The target is a bacterial carboxymuconolactone decarboxylase-like domain-containing protein.

Target sequence: MEYKEVAKKTINHLYSAHASIRTSGIDPQIIALAELYVSQINGCAYCCAFHAHELRDMGLSQEVIDKIPGYKHSNAFSKKQQLALELAEAVTFLSDKIETVKAHLAEYFSEREIVELTTSISLMGALNRLRITVGDKS

Starting minibinder: MTLEEFLERAREIRREAVENRDDGYTLMDLRMEFLDLLYEARAQGFSEEELEEGRKIMKKAFKYVYGYAIDR

The predicted pose of the binder on its target:
């Protein structure tokens, strides 16, 4: 199934939203980091590969990338990186910790950045689900 | 792979990106192809200067045609 052709206009709107977030002024490494973790949680192989390559091209070492699933017990991440990963987890699972995580983010991110990052996480979940459900195997 | 082959592949990806400039899904697949190309070239011992020549080819395409992550 070529879902990008079957529902071309709708799929293009989703990818345009992704591009909008990436040009919003928030640090693209923070976005890519959160999107990789969302993709790891949801098990989207293509998206995991994409964002891992992105992060390496942005200068993150493979050692740091390998530690993402264990971020809670690692000092390899800046505070902003750690909060982005916490938000990715909390939003993806709709955790009861969301309000606490938002409060912590507000110390390091503007209101707009929090909305953009949350939107990125939510959209990546949708893109992961589309590839898993109706995409070609990767 | 030679430097000439690497650069020609980058130019092919750029041409495909221009042809598909209204297709965000395909543009992301093309970016993945380029990231894979960079990884392969680095594994074969390309210098950072050589890799940067490929990035310059792709940066132009994304900056002026599609705006993804470079200019938006």
């Amino acid at each position: 199934m070529e879902y990008k052709e079957v529902a071309k206009k709708t799929i293009n709107h989703l990818y345009s939203a992704h591009a909008s977030i990436r040009t919003s002024g928030i640090d693209p490494q923070i976005i890519a980091l959160a999107e990789l973790y969302v993709s790891q949680i949801n098990g989207c192989a293509y998206c995991c590969a994409f964002h891992a390559h992105e992060l390496r091209d942005m200068g993150l070492s493979q050692e740091v990338i390998d530690k993402i699933p264990g971020y809670k017990h690692s000092n390899a991440f800046s505070k902003k990186q750690q909060l982005a990963l916490e938000l990715a987890e909390a939003v993806t699972f709709l955790s009861d910790k969301i309000e606490t995580v938002k409060a912590h983010l507000a110390e390091y991110f503007s209101e707009r950045e929090i909305v953009e990052l949350t939107t990125s996480i939510s959209l990546m979940g949708a893109l992961n689900r589309l590839r898993i459900t109706v995409g070609d195997k990767s | 792979m030679t430097l000439e082959e690497f650069l020609e592949r980058a130019r092919e990806i750029r041409r495909e990106a221009v042809e598909n400039r209204d297709d965000g899904y395909t543009l992301m697949d093309l970016r993945m192809e380029f990231l894979d190309l960079l990884y392969e070239a680095r594994a074969q011992g390309f210098s950072e200067e050589e890799l940067e020549e490929g990035r310059k080819i792709m940066k132009k395409a994304f900056k002026y045609v599609y705006g993804y992550a470079i200019d938006r």

All structures and binding changes here come from computer prediction, not laboratory measurement.

## Round 1

How does predicted binding shift, if at all, with Y25E/M32V/D36N?

It shifts downward. All three substitutions lie in the binder's helix 2, but neither design docks reliably, so contacts cannot explain the drop. The starting design remains the baseline until a variant beats it.

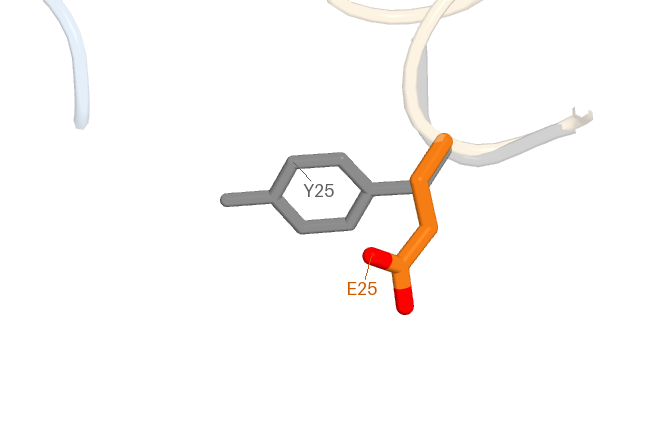
Y25E, with the old binder overlaid on the new pose: old side chain gray, new orange, and target residues (blue in other close-ups) too distant to draw. These views use one predicted model apiece and draw its polar contacts as dashes; the text follows the consensus of the predictions, so the two can differ.

## Round 2

True or false: Y25L/M32F/L35P is predicted to outperform the baseline?

False, it underperforms, and its placement is uncertain. Proline may distort helix 2, though its effect is not isolated.

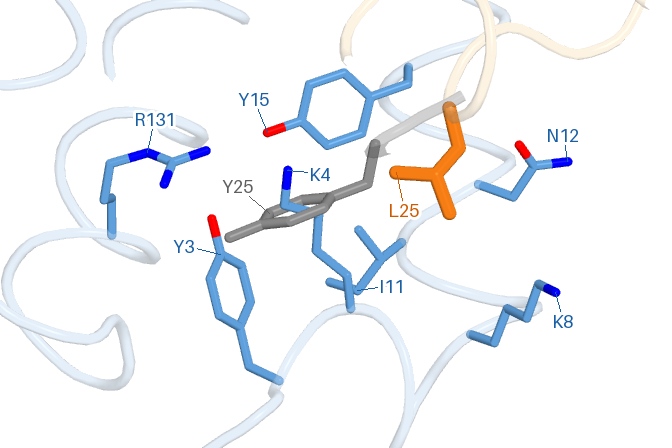
Y25L among target residues including Y3, K4, Y15 and R131.

## Round 3

Does T26Y/M32Y/R72Q favour or disfavour modelled binding?

It disfavours it. Adding two tyrosines to helix 2 and removing the terminal arginine yields no dependable binding mode to interpret.

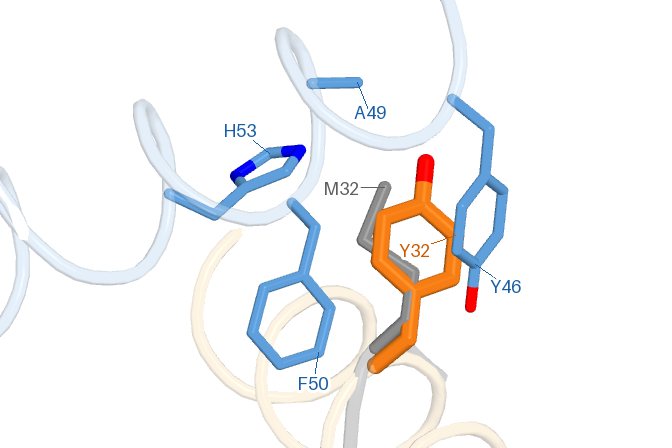
M32Y with target Y46, A49, F50 and H53.

## Round 4

Would Y25R/R31Y/M32V be expected to make binding worse or better?

Worse. Tyrosine and arginine trade places on helix 2 and position 32 shrinks, but the docking stays unresolved, as does the cause.

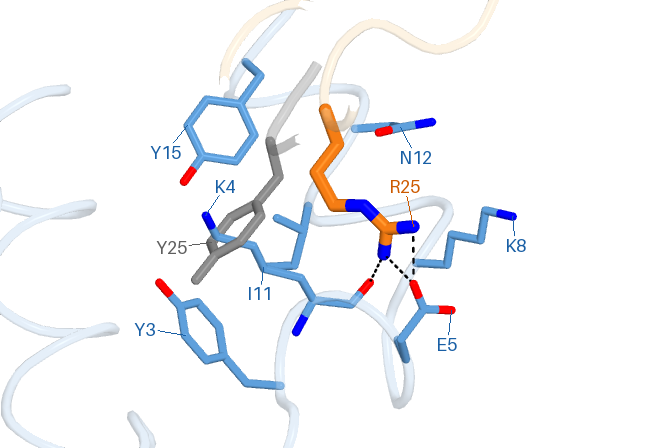
Y25R near target residues including K4, E5, K8 and Y15.

## Round 5

Which word fits the predicted binding of D29P/R55G/G67N: stronger or weaker?

Weaker. There are still no trustworthy contacts, although proline in helix 2 and glycine in helix 3 could both destabilise the fold.

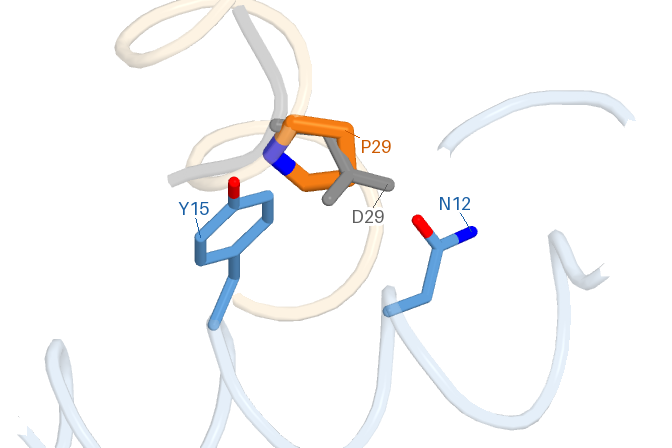
D29P with target N12 and Y15, the old binder overlaid on the new pose.

## Round 6

In computed binding, is M32E/D36L/R72I an improvement or a regression?

A regression. A negative charge moves along helix 2 and the last residue turns hydrophobic, but the complex is too uncertain to show why this hurts.

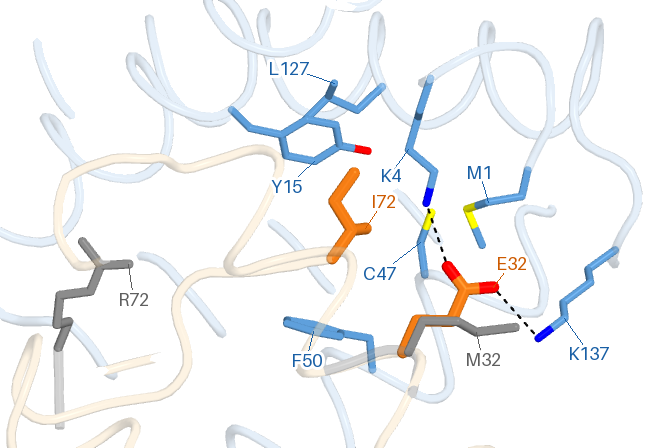
M32E/R72I near target residues including K4, Y15 and F50, the old binder overlaid on the new pose.

## Round 7

Can you tell how predicted binding shifts with R31I/M32F/D36L?

It shifts upward, making this the baseline. Helix 2 now docks with confidence: I31 rests on target F50, F32 nestles against target Y46, A49 and F50, and L36 meets target H53. Replacing charged side chains with hydrophobic ones around a new ring plausibly suits this aromatic patch. M32F and D36L each appeared in a losing set, so context seems to matter.

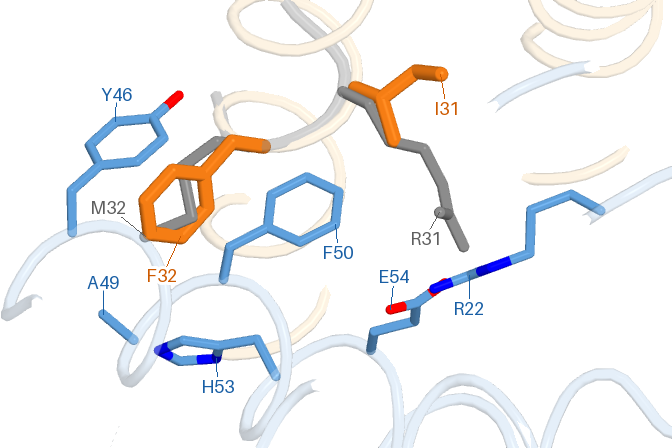
R31I/M32F with target R22, Y46, A49, F50, H53 and E54.

## Round 8

True or false: I31K/L38K/A69L would beat the baseline in modelled binding?

True, and all three are carried forward. Binder K31 retains the packing on target F50 and adds a salt bridge to target E54, despite the target's positive R22 nearby. Where L38 only grazed target D57, K38 pairs with its charge. Lysines on helix 2 seem to suit this acidic edge. L69, in helix 3, makes no lasting contact. Elsewhere, the binder's G24 backbone gains a hydrogen bond to target N12, and its Y68 reaches target T23.

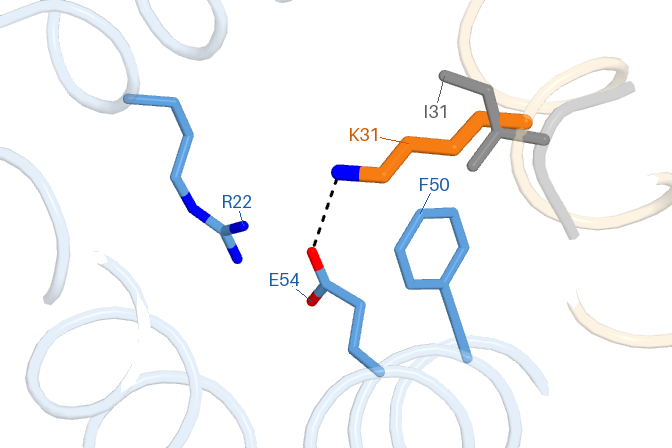
I31K with target R22, F50 and E54.

## Round 9

Is D23K/Y25F/R72G predicted to favour binding or disfavour it?

It disfavours it heavily. In the baseline, loop residue D23 sits near target E5, Y25 lies against target Y3, K4, I11 and Y15 while hydrogen-bonding to R131, and binder R72 touches target P28. The variant no longer docks reliably, so the damage cannot be traced to one substitution.

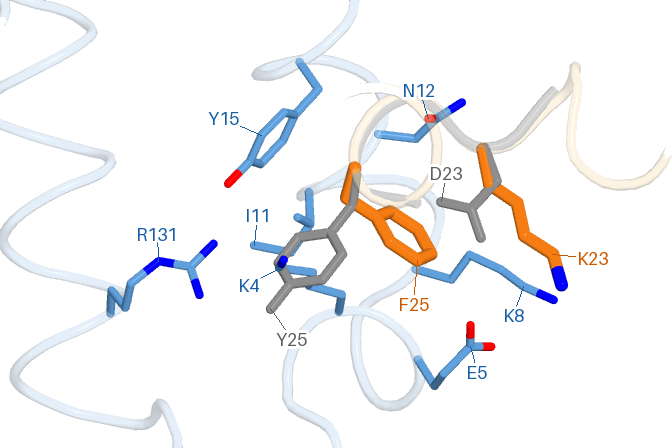
D23K/Y25F near target residues including K4, E5, Y15 and R131.

## Round 10

Hypothetically, would D23E/Y25F/Y68E/R72P make binding worse or better?

Far worse, by prediction. Binder E23 and D29 gain salt bridges to target K8 and K4, respectively. However, F25 loses target Y3, I11 and the hydrogen bond to R131, while binder E68 and P72 let go of target T23 and P28. Together, the losses may outweigh the new charge pairs.

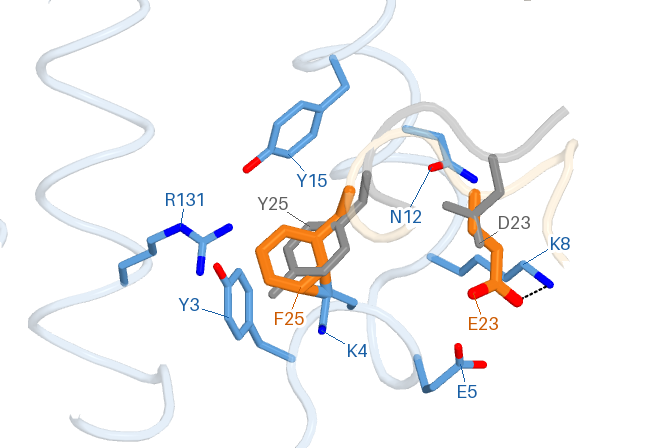
D23E/Y25F near target residues including K4, K8, Y15 and R131.

## Round 11

Stronger or weaker: which describes the computed binding of F32W/Y68W?

Weaker. W32 covers the same target residues as F32 (Y46, A49, F50 and H53), and W68 still meets target T23. Binder D23 even escapes the like charge of target E5, so the contacts do not explain the decline.

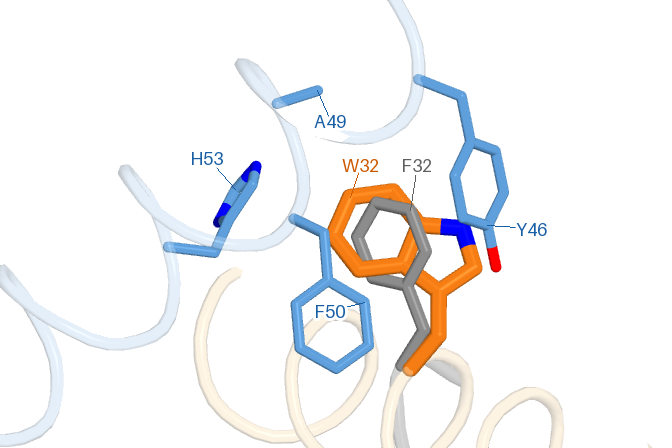
F32W with target Y46, A49, F50 and H53.

## Round 12

For predicted binding, does K31Y/F32M/K38L bring an improvement or a regression?

A regression. Y31 and M32 keep touching the aromatic patch, but the salt bridges to target E54 and D57 disappear, as does the backbone bond from binder G24 to target N12. This supports the inference that the lysines helped in round 8.

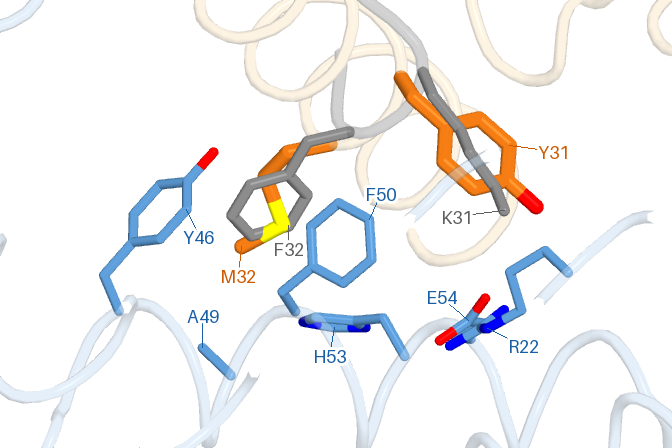
K31Y/F32M near target residues including Y46, F50, H53 and E54.

## Round 13

Which way, if any, does M28V/Y39E/K59F/R72Q move modelled binding?

Upward, and it becomes the baseline. On helix 2, E39 keeps the tyrosine's contact with target H53 and adds a salt bridge to target R56. The smaller V28 holds target Y15 and F50 but gives up H18. Binder F59 has no stable target partner, and Q72 leaves target P28 to brush N12.

Helix 3 also resettles: Y66 replaces Y68 against target T23, while L69 and I70 gain target S16 and A19. The new charge pair and this packing may both contribute.

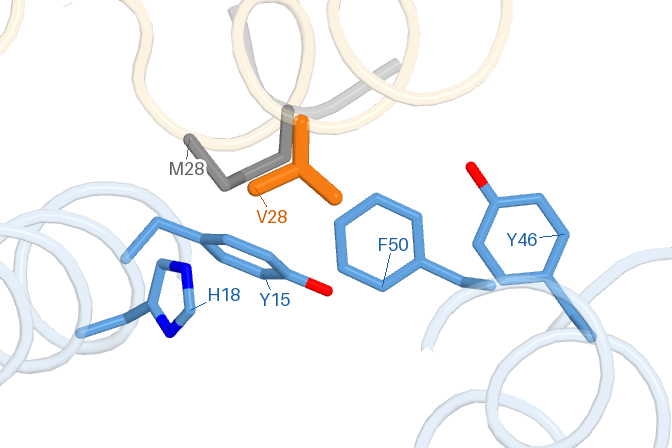
M28V with target Y15, H18, Y46 and F50.

## Round 14

True or false: V28F/L69W/I70T is expected to bind better than the baseline?

False, it does worse. F28 additionally reaches target H18 and Y46, but on helix 3, W69 loses target S16 and T70 loses target A19, S20 and T23. Extra bulk on helix 2 apparently cannot make up for that.

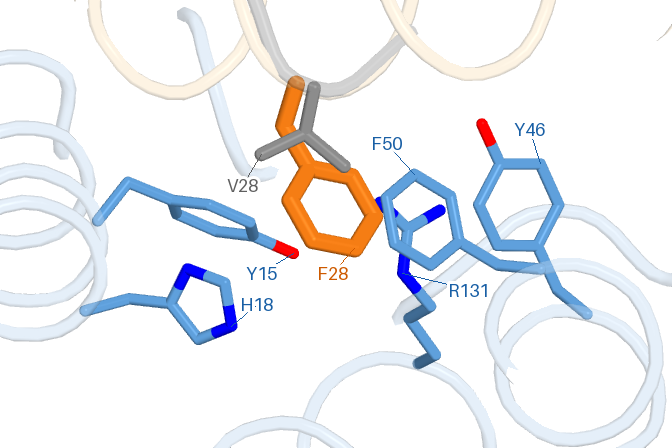
V28F with target Y15, H18, Y46, F50 and R131.

## Round 15

Does A17V/V65A work for or against predicted binding?

For it, and both substitutions are kept. Neither position 17 in helix 1 nor position 65 in helix 3 steadily touches the target, before or after. Altered packing within the binder is possible, but the contacts offer no explanation.

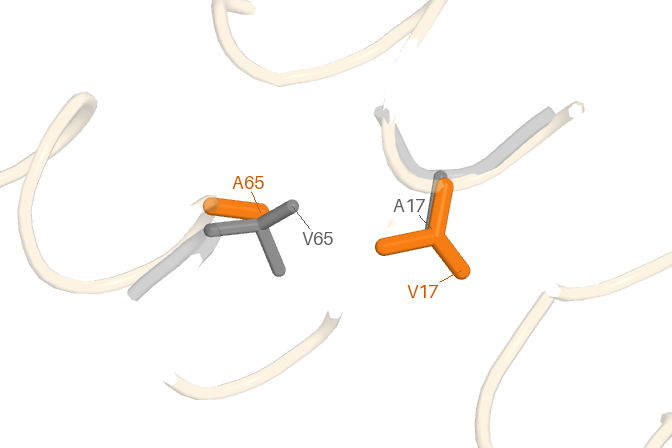
A17V/V65A, with no target residue near enough to draw.

## Round 16

Would Y25D/V28Y leave modelled binding better or worse?

Worse. D25 forms salt bridges with target K4 and R131 and hydrogen bonds with target Y3 and Y15, while Y28 adds a hydrogen bond to target H51. Yet the ring at 25 is gone, and binder Y66 and I70 lose target T23 and S20. The polar gains may not repay the lost packing and the cost of shedding water.

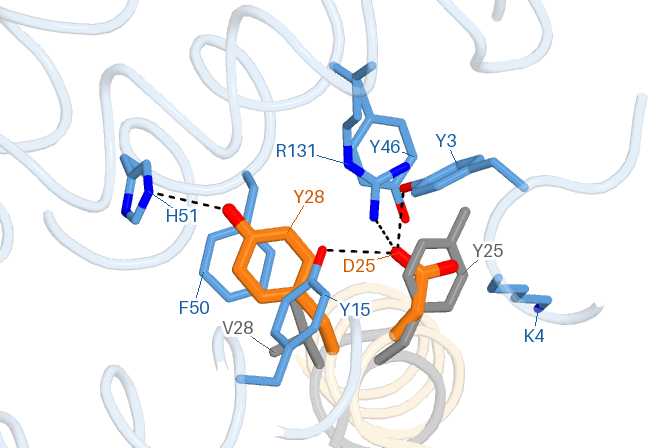
Y25D/V28Y near target residues including K4, Y15, H51 and R131.

## Round 17

Is the predicted binding of D23I/F32L/L35P stronger or weaker?

Much weaker, with no reliable docking left. In the baseline, D23 forms a salt bridge with target K4, F32 covers the aromatic patch, and L35 lies across target F50, H53, E54 and D57. Proline may disrupt helix 2, as suspected in round 2, but any of the three could contribute.

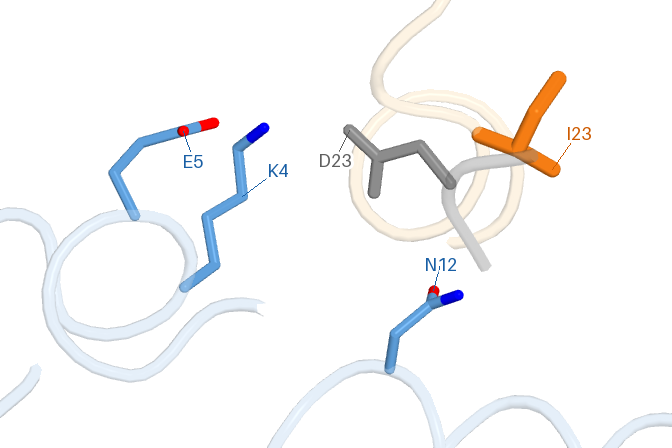
D23I with target K4, E5 and N12, the variant overlaid on the earlier pose.

## Round 18

Is Y25F/K60R an improvement or a regression in computed binding?

Neither; it performs on par, and the baseline stays. F25 keeps the tyrosine's contacts with target Y3, K4, Y15 and R131, while position 60 in helix 3 remains without a steady partner. The hydroxyl seems dispensable here, which suggests that Y25F alone may not explain rounds 9 and 10.

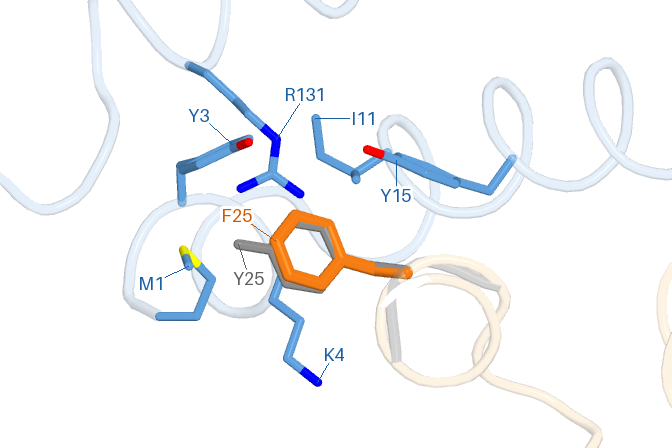
Y25F near target residues including Y3, K4, Y15 and R131.

## Round 19

How, if at all, does D22E/T26V shift predicted binding?

It shifts downward. Loop residue 22 keeps its hydrogen bond to target N12, which uses the backbone. Valine at 26 in helix 2 cannot reproduce threonine's hydrogen bond to target K4, and binder D23 also loses its salt bridge there. Releasing that lysine is a plausible cause.

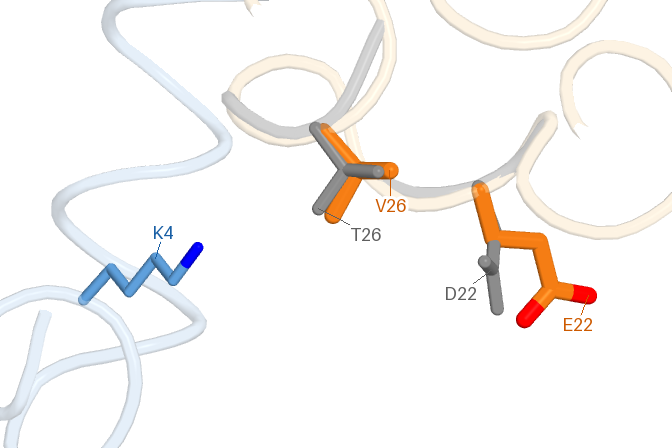
D22E/T26V with target K4.

## The resulting design

The best design comes from round 15 and also carries the changes of rounds 7, 8 and 13. Its predicted binding is far better than the start's, with a confidently modelled interface.

Final sequence: MTLEEFLERAREIRREVVENRDDGYTLVDLKFEFLLLKEEARAQGFSEEELEEGRKIMFKAFKYAYGYLIDQ

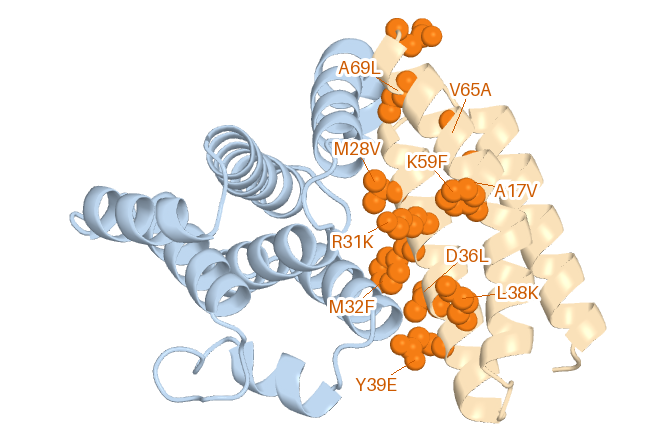
The final complex, with the target pale blue, the binder pale orange and side chains that differ from the start as orange spheres.

## What the predictions favour

Binder helix 2 carries most of the interface. The predictions favour a hydrophobic centre of V28, F32, L35 and L36 against target Y15, Y46, F50 and H53. Complementary charges border it, with binder K31, K38 and E39 facing target E54, D57 and R56, respectively.

They also favour tyrosine or phenylalanine at binder position 25, polar D23 and T26 beside target K4, and helix 3's Y66, L69 and I70 along target S16, A19, S20 and T23.

Most substitutions were tested in groups, so individual lessons remain inferences. The predictions argue against proline in helix 2, large rings at binder position 28, tryptophan at 32, removing the bordering lysines, and trading packing for extra polar contacts.